Side-chain changes in a minibinder against an Acinetobacter DUF4376 protein

The target was a DUF4376 domain-containing protein from Acinetobacter.

Target sequence: MVLYLIKPDGQYAGRIEGTVGEILSQVPPDYNSTTLPPPRETDYWNGSDWVAIGPAPAYYMRFDYGKKKWVDTRKLEDVQKTKWEAIKTERNIYEFGGFEFKDHVFDSDYISQGRILAAVKYGQPTSWTTADNTDVELSAEDLQGLGEALANHINEAHSRSRKARKAIMEATTNDEVDAVLF

Starting binder sequence: GETPEEAKVRYYLDKLLNLLRQEVRRGDRAMIREILRDVREAYGESFPRLYRRFMREYRRMVREWRARQ

Computed backbone of the complex, before any changes:
């Protein structure tokens, strides 16, 4: 006869084969057995039938046969580090991706920020090509407003990333970290 | 009292009763007959008192199962 071995938590533990007299001494203490073969090697025994655990919800999940549920195997610290790098990337996209001033979008890449600061310091009226390729005439007052709008845009980017970083550091579970948004 | 060897055989027979309970619920008469034959051959003459106890418990199990149907 063939017996299919069952760990105390229900996990399938392989099979043994022989007569009744040959195989019973081979069953480990506290293990159960059945003559019903598991359809899949990952199935667990519920007392009457084999139950499928299904596919893992994510590659980092492992099935805990004691709890009968999928558990996250990632370390919190590693999830936090990865999330912070993602938040920094989103901050850079926001900061350098342009900003609105007086119904136009102005470039805010690193070079453009420097040009705006130089124009504000020089303080003379100038013509400026916007991100949508429109030429606009900017007075000295307009340049002051443009510099202020840029400063507010940069501050918003970094304020948002600081708030996200705080939420990441305060998180106590991987799910809490995963839920943080820029 | 019961010897260490008799205690071990009784433990194994109790495990086989649990296995038989599954087979009775499934109605697998061929598997039931195989188990009962093997038990008789392994323990019927060597541990006759334990074998008779095993058979009484098996018959009780079948009666209780039939009463629930």
């Amino acid at each position: 006869m063939v017996l299919y071995l069952i760990k105390p938590d229900g996990q399938y533990a392989g099979r043994i084969e022989g007569t009744v007299g040959e195989i019973l001494s081979q069953v480990p203490p506290d293990y159960n057995s059945t003559t019903l073969p598991p359809p899949r090697e990952t199935d667990y025994w519920n007392g009457s039938d084999w139950v499928a655990i299904g596919p893992a919800p994510a590659y980092y999940m492992r099935f805990d046969y004691g709890k009968k549920k999928w558990v996250d195997t990632r370390k919190l610290e590693d999830v936090q580090k990865t999330k912070w790098e993602a938040i920094k990337t989103e901050r850079n996209i926001y900061e350098f991706g342009g900003f609105e001033f007086k119904d136009h979008v102005f470039d805010s890449d690193y070079i453009s920020q420097g040009r705006i600061l130089a124009a504000v310091k020089y303080g003379q009226p100038t013509s400026w090509t916007t991100a949508d390729n429109t030429d606009v005439e900017l007075s000295a007052e307009d340049l002051q407003g443009l510099g202020e709008a840029l400063a507010n845009h940069i501050n918003e980017a970094h304020s948002r990333s600081r708030k996200a970083r705080k939420a990441i550091m305060e998180a106590t579970t991987n799910d809490e970290v995963d839920a943080v948004l820029f | 009292g019961e010897t260490p060897e008799e205690a071990k055989v009784r433990y194994y027979l109790d495990k086989l009763l649990n296995l038989l309970r599954q087979e009775v619920r499934r109605g697998d008469r061929a598997m039931i007959r195989e188990i009962l034959r093997d038990v008789r051959e392994a323990y019927g003459e060597s541990f006759p008192r334990l074998y008779r106890r095993f058979m009484r418990e098996y018959r009780r199990m079948v009666r209780e199962w039939r009463a629930r149907q």

Every structure here was predicted, and every binding outcome was computed from those structures rather than measured.

1. Arg26→Tyr changed a residue in the binder's first helix that hydrogen-bonded to target Thr35. With this change, predicted binding was far poorer than for the starting design, the initial parent. The variant had no reliable placement on the target. A rigid ring probably could not stand in for arginine's long, flexible, polar side chain.

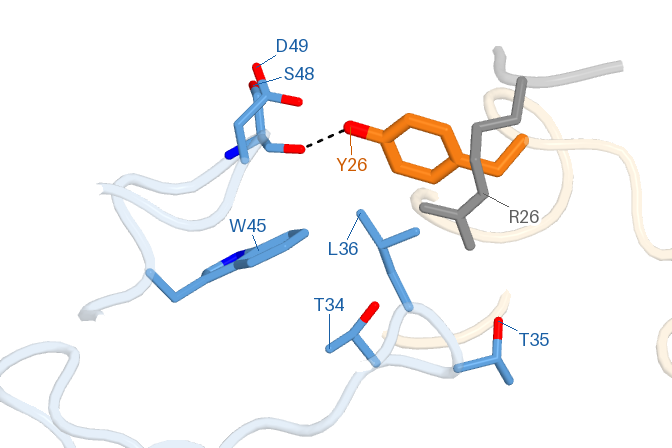
Arg26→Tyr, with the old side chain gray, the new one orange, and target Thr34, Thr35, Leu36, Trp45, Ser48 and Asp49 blue. Only one of the repeated predictions is pictured each time, with dashes for its possible hydrogen bonds; a bond that most other predictions lack is treated as absent in the text.

2. Glu23→Tyr, a turn earlier, replaced a glutamate that hydrogen-bonded to target Thr35 and rested against it. This variant was predicted to be a much weaker binder than the parent. Its position was uncertain, but the bulky ring may have fitted badly where the carboxylate had sat.

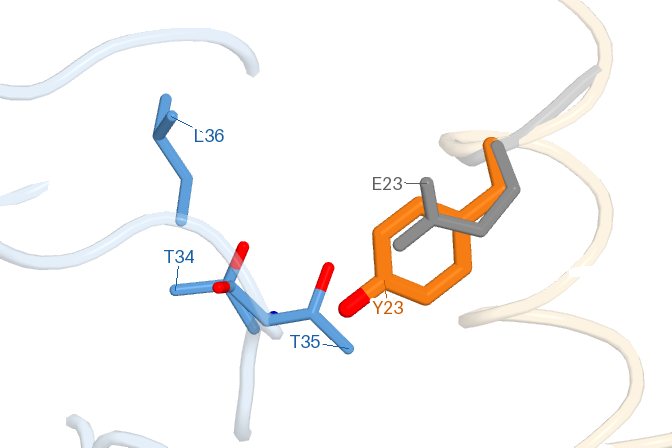
Glu23→Tyr laid onto the parent's pose, beside target Thr34, Thr35 and Leu36.

3. Glu23→Leu put a hydrophobic side chain of similar size at the same contact with target Thr35. When it was introduced, the modelled complex was weaker. No dependable arrangement emerged. Leucine's side chain cannot hydrogen-bond, which suggested that filling this space was not enough.

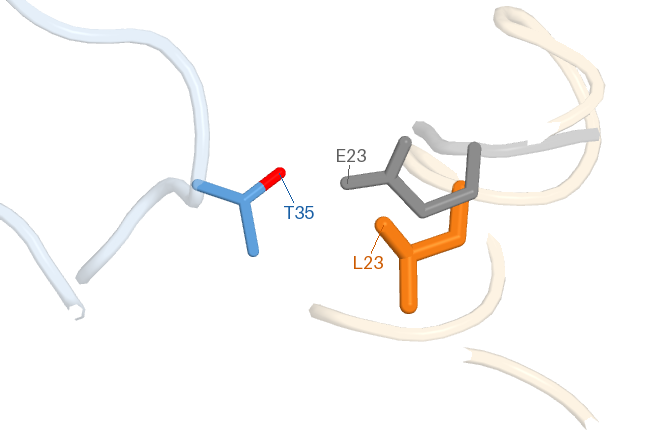
Glu23→Leu beside target Thr35.

4. Leu19→Ala shortened a first-helix residue nestled against target Leu3, Thr34 and Thr35. Against the parent, it lost heavily on predicted binding. The binder could not be placed with confidence, plausibly because a methyl group left a gap where leucine had buried nonpolar surface.

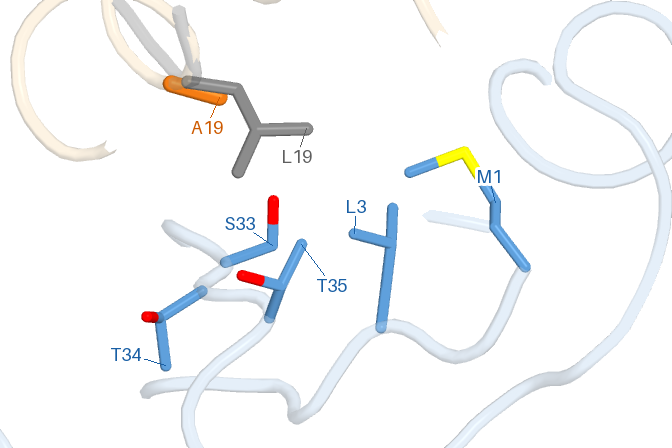
Leu19→Ala laid onto the parent's pose, near target Leu3, Thr34 and Thr35.

5. Asp38→Glu lengthened a second-helix residue that lay against target Val20. The computed effect on binding was favorable. Glutamate kept that contact and added a hydrogen bond to the backbone of target Val20, probably because the extra methylene brought its carboxylate within reach. This design became the parent.

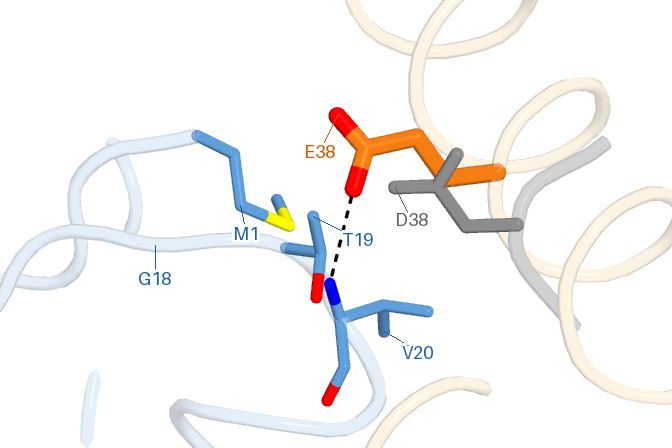
Asp38→Glu with target Met1, Gly18, Thr19 and Val20.

6. Arg26→Thr removed an arginine that, in this parent, hydrogen-bonded to target Thr35 and leaned on target Leu36. The design was predicted to underperform the parent by a wide margin. Its binding geometry was unresolved. Threonine is polar, but was probably too short to span the same distance.

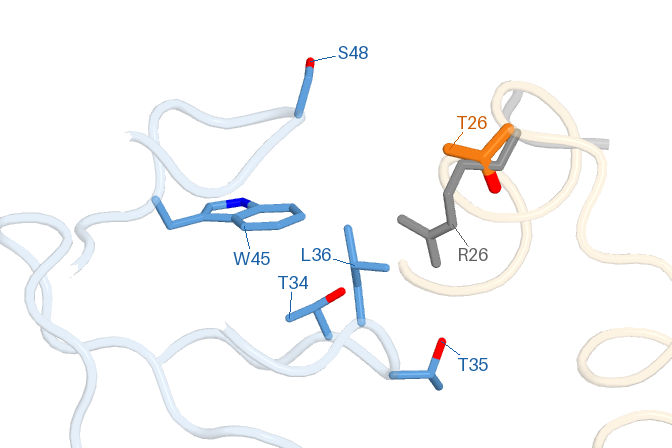
Arg26→Thr laid onto the parent's pose, near target Thr35, Leu36 and Trp45.

7. Leu19→Tyr enlarged the binder residue packed against target Leu3 and Thr34. With tyrosine there, binding was expected to be far poorer. No trustworthy pose was found. Together with the alanine result, this suggested a snug site suited to leucine's size and shape.

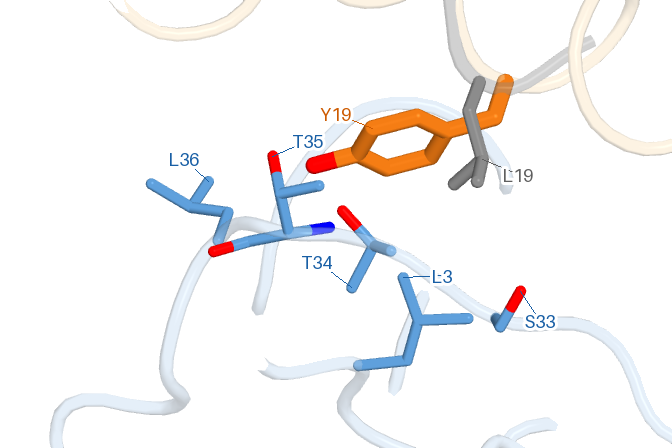
Leu19→Tyr laid onto the parent's pose, near target Leu3, Ser33 and Thr34.

8. Val39→Thr swapped a methyl for a hydroxyl at a second-helix position with no consistent target contact. The variant was predicted to be a stronger binder than the parent. Threonine only grazed target Val20, so the contacts did not explain the gain. The change was carried forward alongside Asp38→Glu.

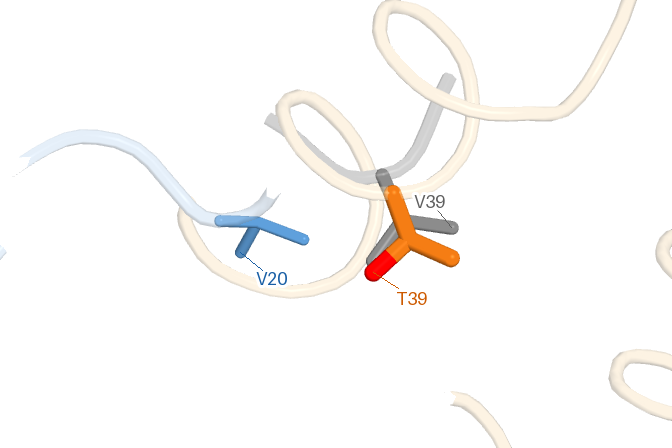
Val39→Thr beside target Val20.

9. Arg26→His replaced an arginine that now only brushed target Thr34, Thr35, Leu36 and Trp45. When histidine was introduced, the modelled complex was weaker. It packed against target Leu36 and hydrogen-bonded to target Asp49. Binder Gln22 gained contact with target Trp45 but lost its packing against target Thr34 and its bond to the target's Ser33 backbone, while binder Lys15 lost its bond to the target's Tyr31 backbone. The shorter histidine may have made its contacts at the expense of others along the helix.

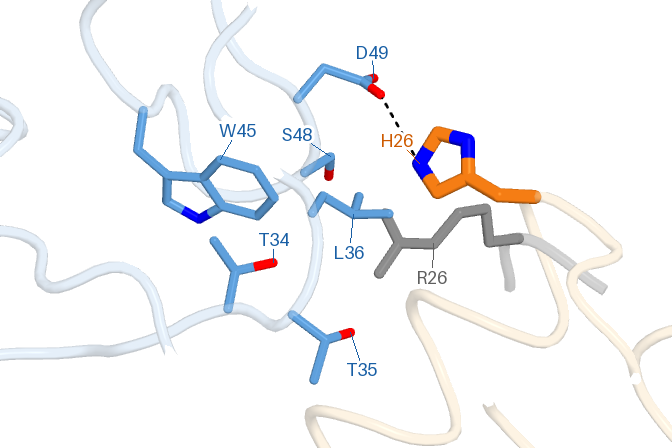
Arg26→His with target Thr35, Leu36, Trp45 and Asp49.

10. Tyr43→Gln removed a second-helix ring that lightly touched target Val20 and Gly21. Against the parent, it lost badly on predicted binding. Glutamine made no lasting target contact. So faint a contact hardly explained so large a loss, although the ring may also have supported the binder's own fold.

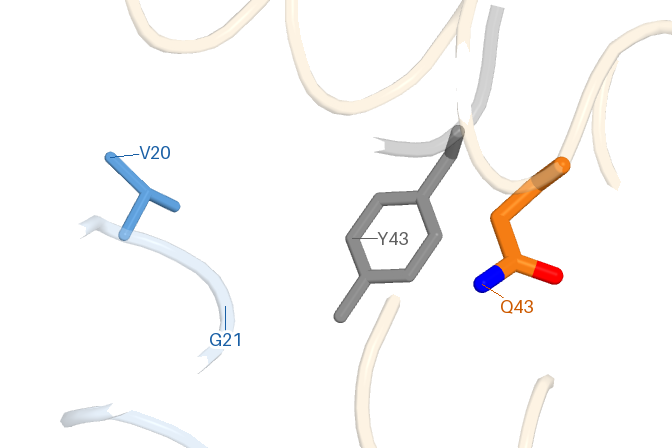
Tyr43→Gln with target Val20 and Gly21.

11. Tyr12→Asn shrank a first-helix residue lying on target Leu24 and Ser25. The computed effect on binding was roughly neutral. Asparagine still touched target Leu24, and binder Arg25 gained a hydrogen bond to target Ser48, perhaps offsetting the lost ring. The parent kept its tyrosine.

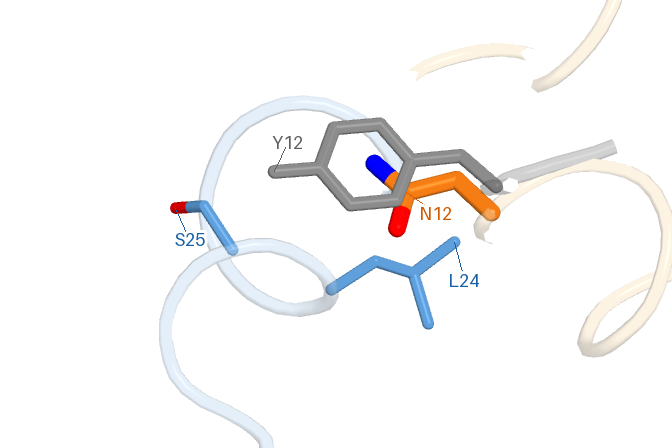
Tyr12→Asn with target Leu24 and Ser25.

12. Glu38→Asn replaced the glutamate that packed against target Thr19 and Val20 and hydrogen-bonded to the latter's backbone. The design was predicted to underperform the parent. Asparagine retained only the packing against target Val20, much like the similarly short aspartate. Reach therefore seemed important here, though the lost charge may also have mattered.

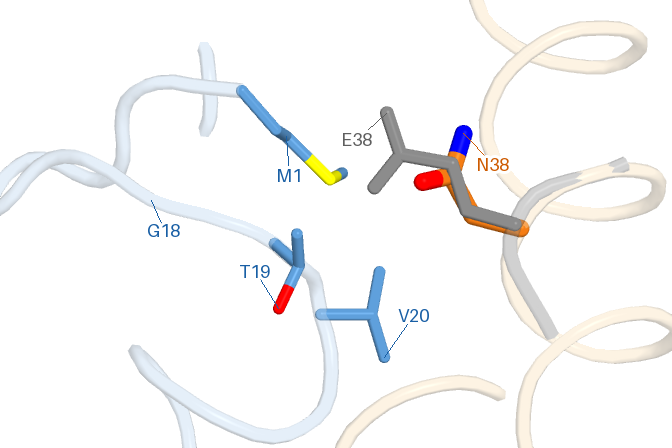
Glu38→Asn with target Met1, Gly18, Thr19 and Val20.

13. Met31→Ser changed a second-helix residue that rested on target Thr35. With serine in place, binding was expected to be poorer. The contact disappeared, presumably because a small polar side chain lacked methionine's length and nonpolar surface.

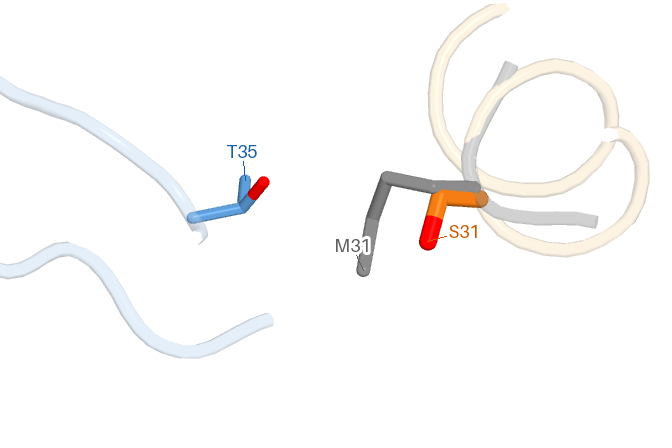
Met31→Ser beside target Thr35.

14. Asp14→Glu lengthened a first-helix residue with no regular target contact. The variant was about the same as the parent in predicted binding. Glutamate also stayed clear of the target, so the added length apparently had nothing to act on. The change was not kept.

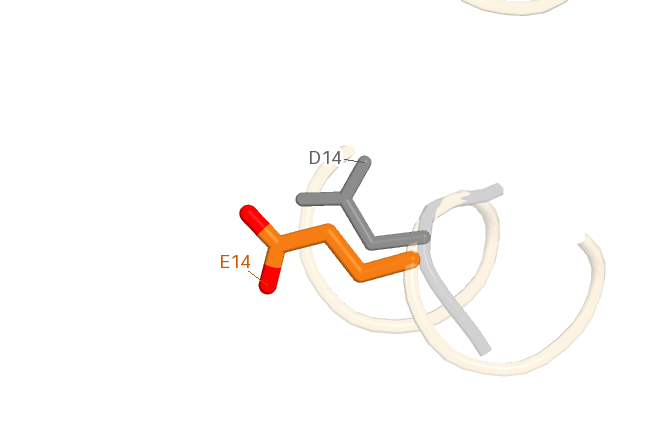
Asp14→Glu, with no target residue close enough to be drawn.

15. Glu23→Tyr was made again, now in the parent carrying Glu38 and Thr39, where binder Glu23 still hydrogen-bonded to target Thr35. Once it was introduced, the modelled complex was far weaker. The pose was again uncertain, suggesting that the second-helix changes had not relieved the need for glutamate here.

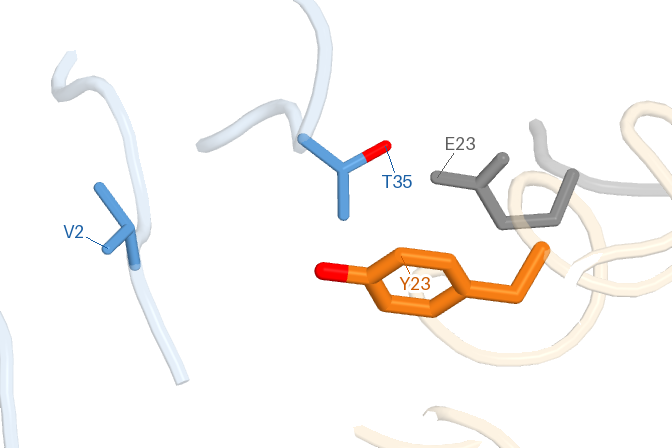
Glu23→Tyr with target Val2 and Thr35.

16. Lys15→Ile replaced a first-helix lysine that hydrogen-bonded to the backbone of target Tyr31. Against the parent, it won on predicted binding. Isoleucine gave up that bond and settled against target Leu24 and Val27, while binder Asn18 gained a hydrogen bond to target Asn32. Burying this hydrophobic patch, together with the new bond, probably outweighed the loss. The change was kept.

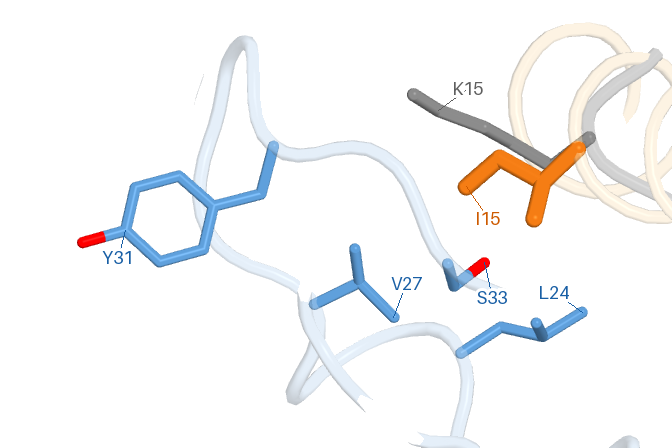
Lys15→Ile with target Leu24, Val27, Tyr31 and Ser33.

The best design overall combined Lys15→Ile, Asp38→Glu and Val39→Thr. It had a confidently modelled interface and was predicted to bind far better than the start.

Final binder sequence: GETPEEAKVRYYLDILLNLLRQEVRRGDRAMIREILRETREAYGESFPRLYRRFMREYRRMVREWRARQ

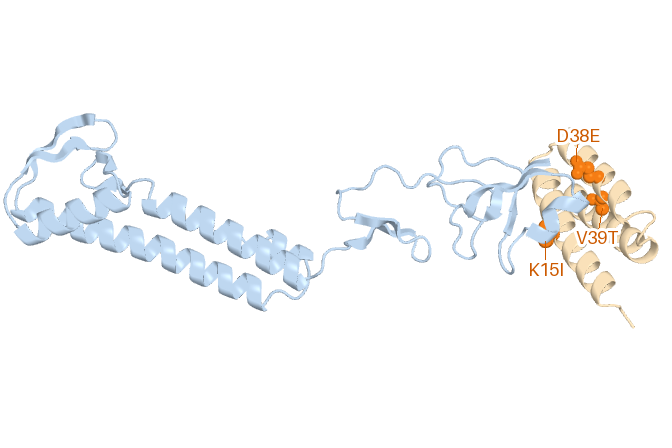
The whole final complex, with the target pale blue, the binder pale orange, and the side chains changed by Lys15→Ile, Asp38→Glu and Val39→Thr as orange spheres.

The predictions favored a binder that covered the target's nonpolar side chains. Binder Ile15 and Leu16 lay across the patch formed by target Val20, Leu24 and Val27, while binder Leu19, Met31 and Ile35 met target Leu3, Thr35 and Met1, respectively. Around this packing they favored polar groups with enough reach: binder Glu23 for target Thr35, binder Glu38 for the target's Val20 backbone, and a long arginine at binder position 26. Binder Asn18 and Gln22 hydrogen-bonded to the target strand from Asn32 to Thr34, although they, like binder Leu16 and Ile35, were never varied. Threonine at binder position 39 and tyrosine at 43 were preferred for less clear reasons, while positions 12 and 14 tolerated the changes tried.

The predictions argued against a much smaller or larger residue at binder position 19, a hydrophobic or aromatic one at 23, replacing the arginine at 26, shortening 31 or 38, and removing the ring at 43.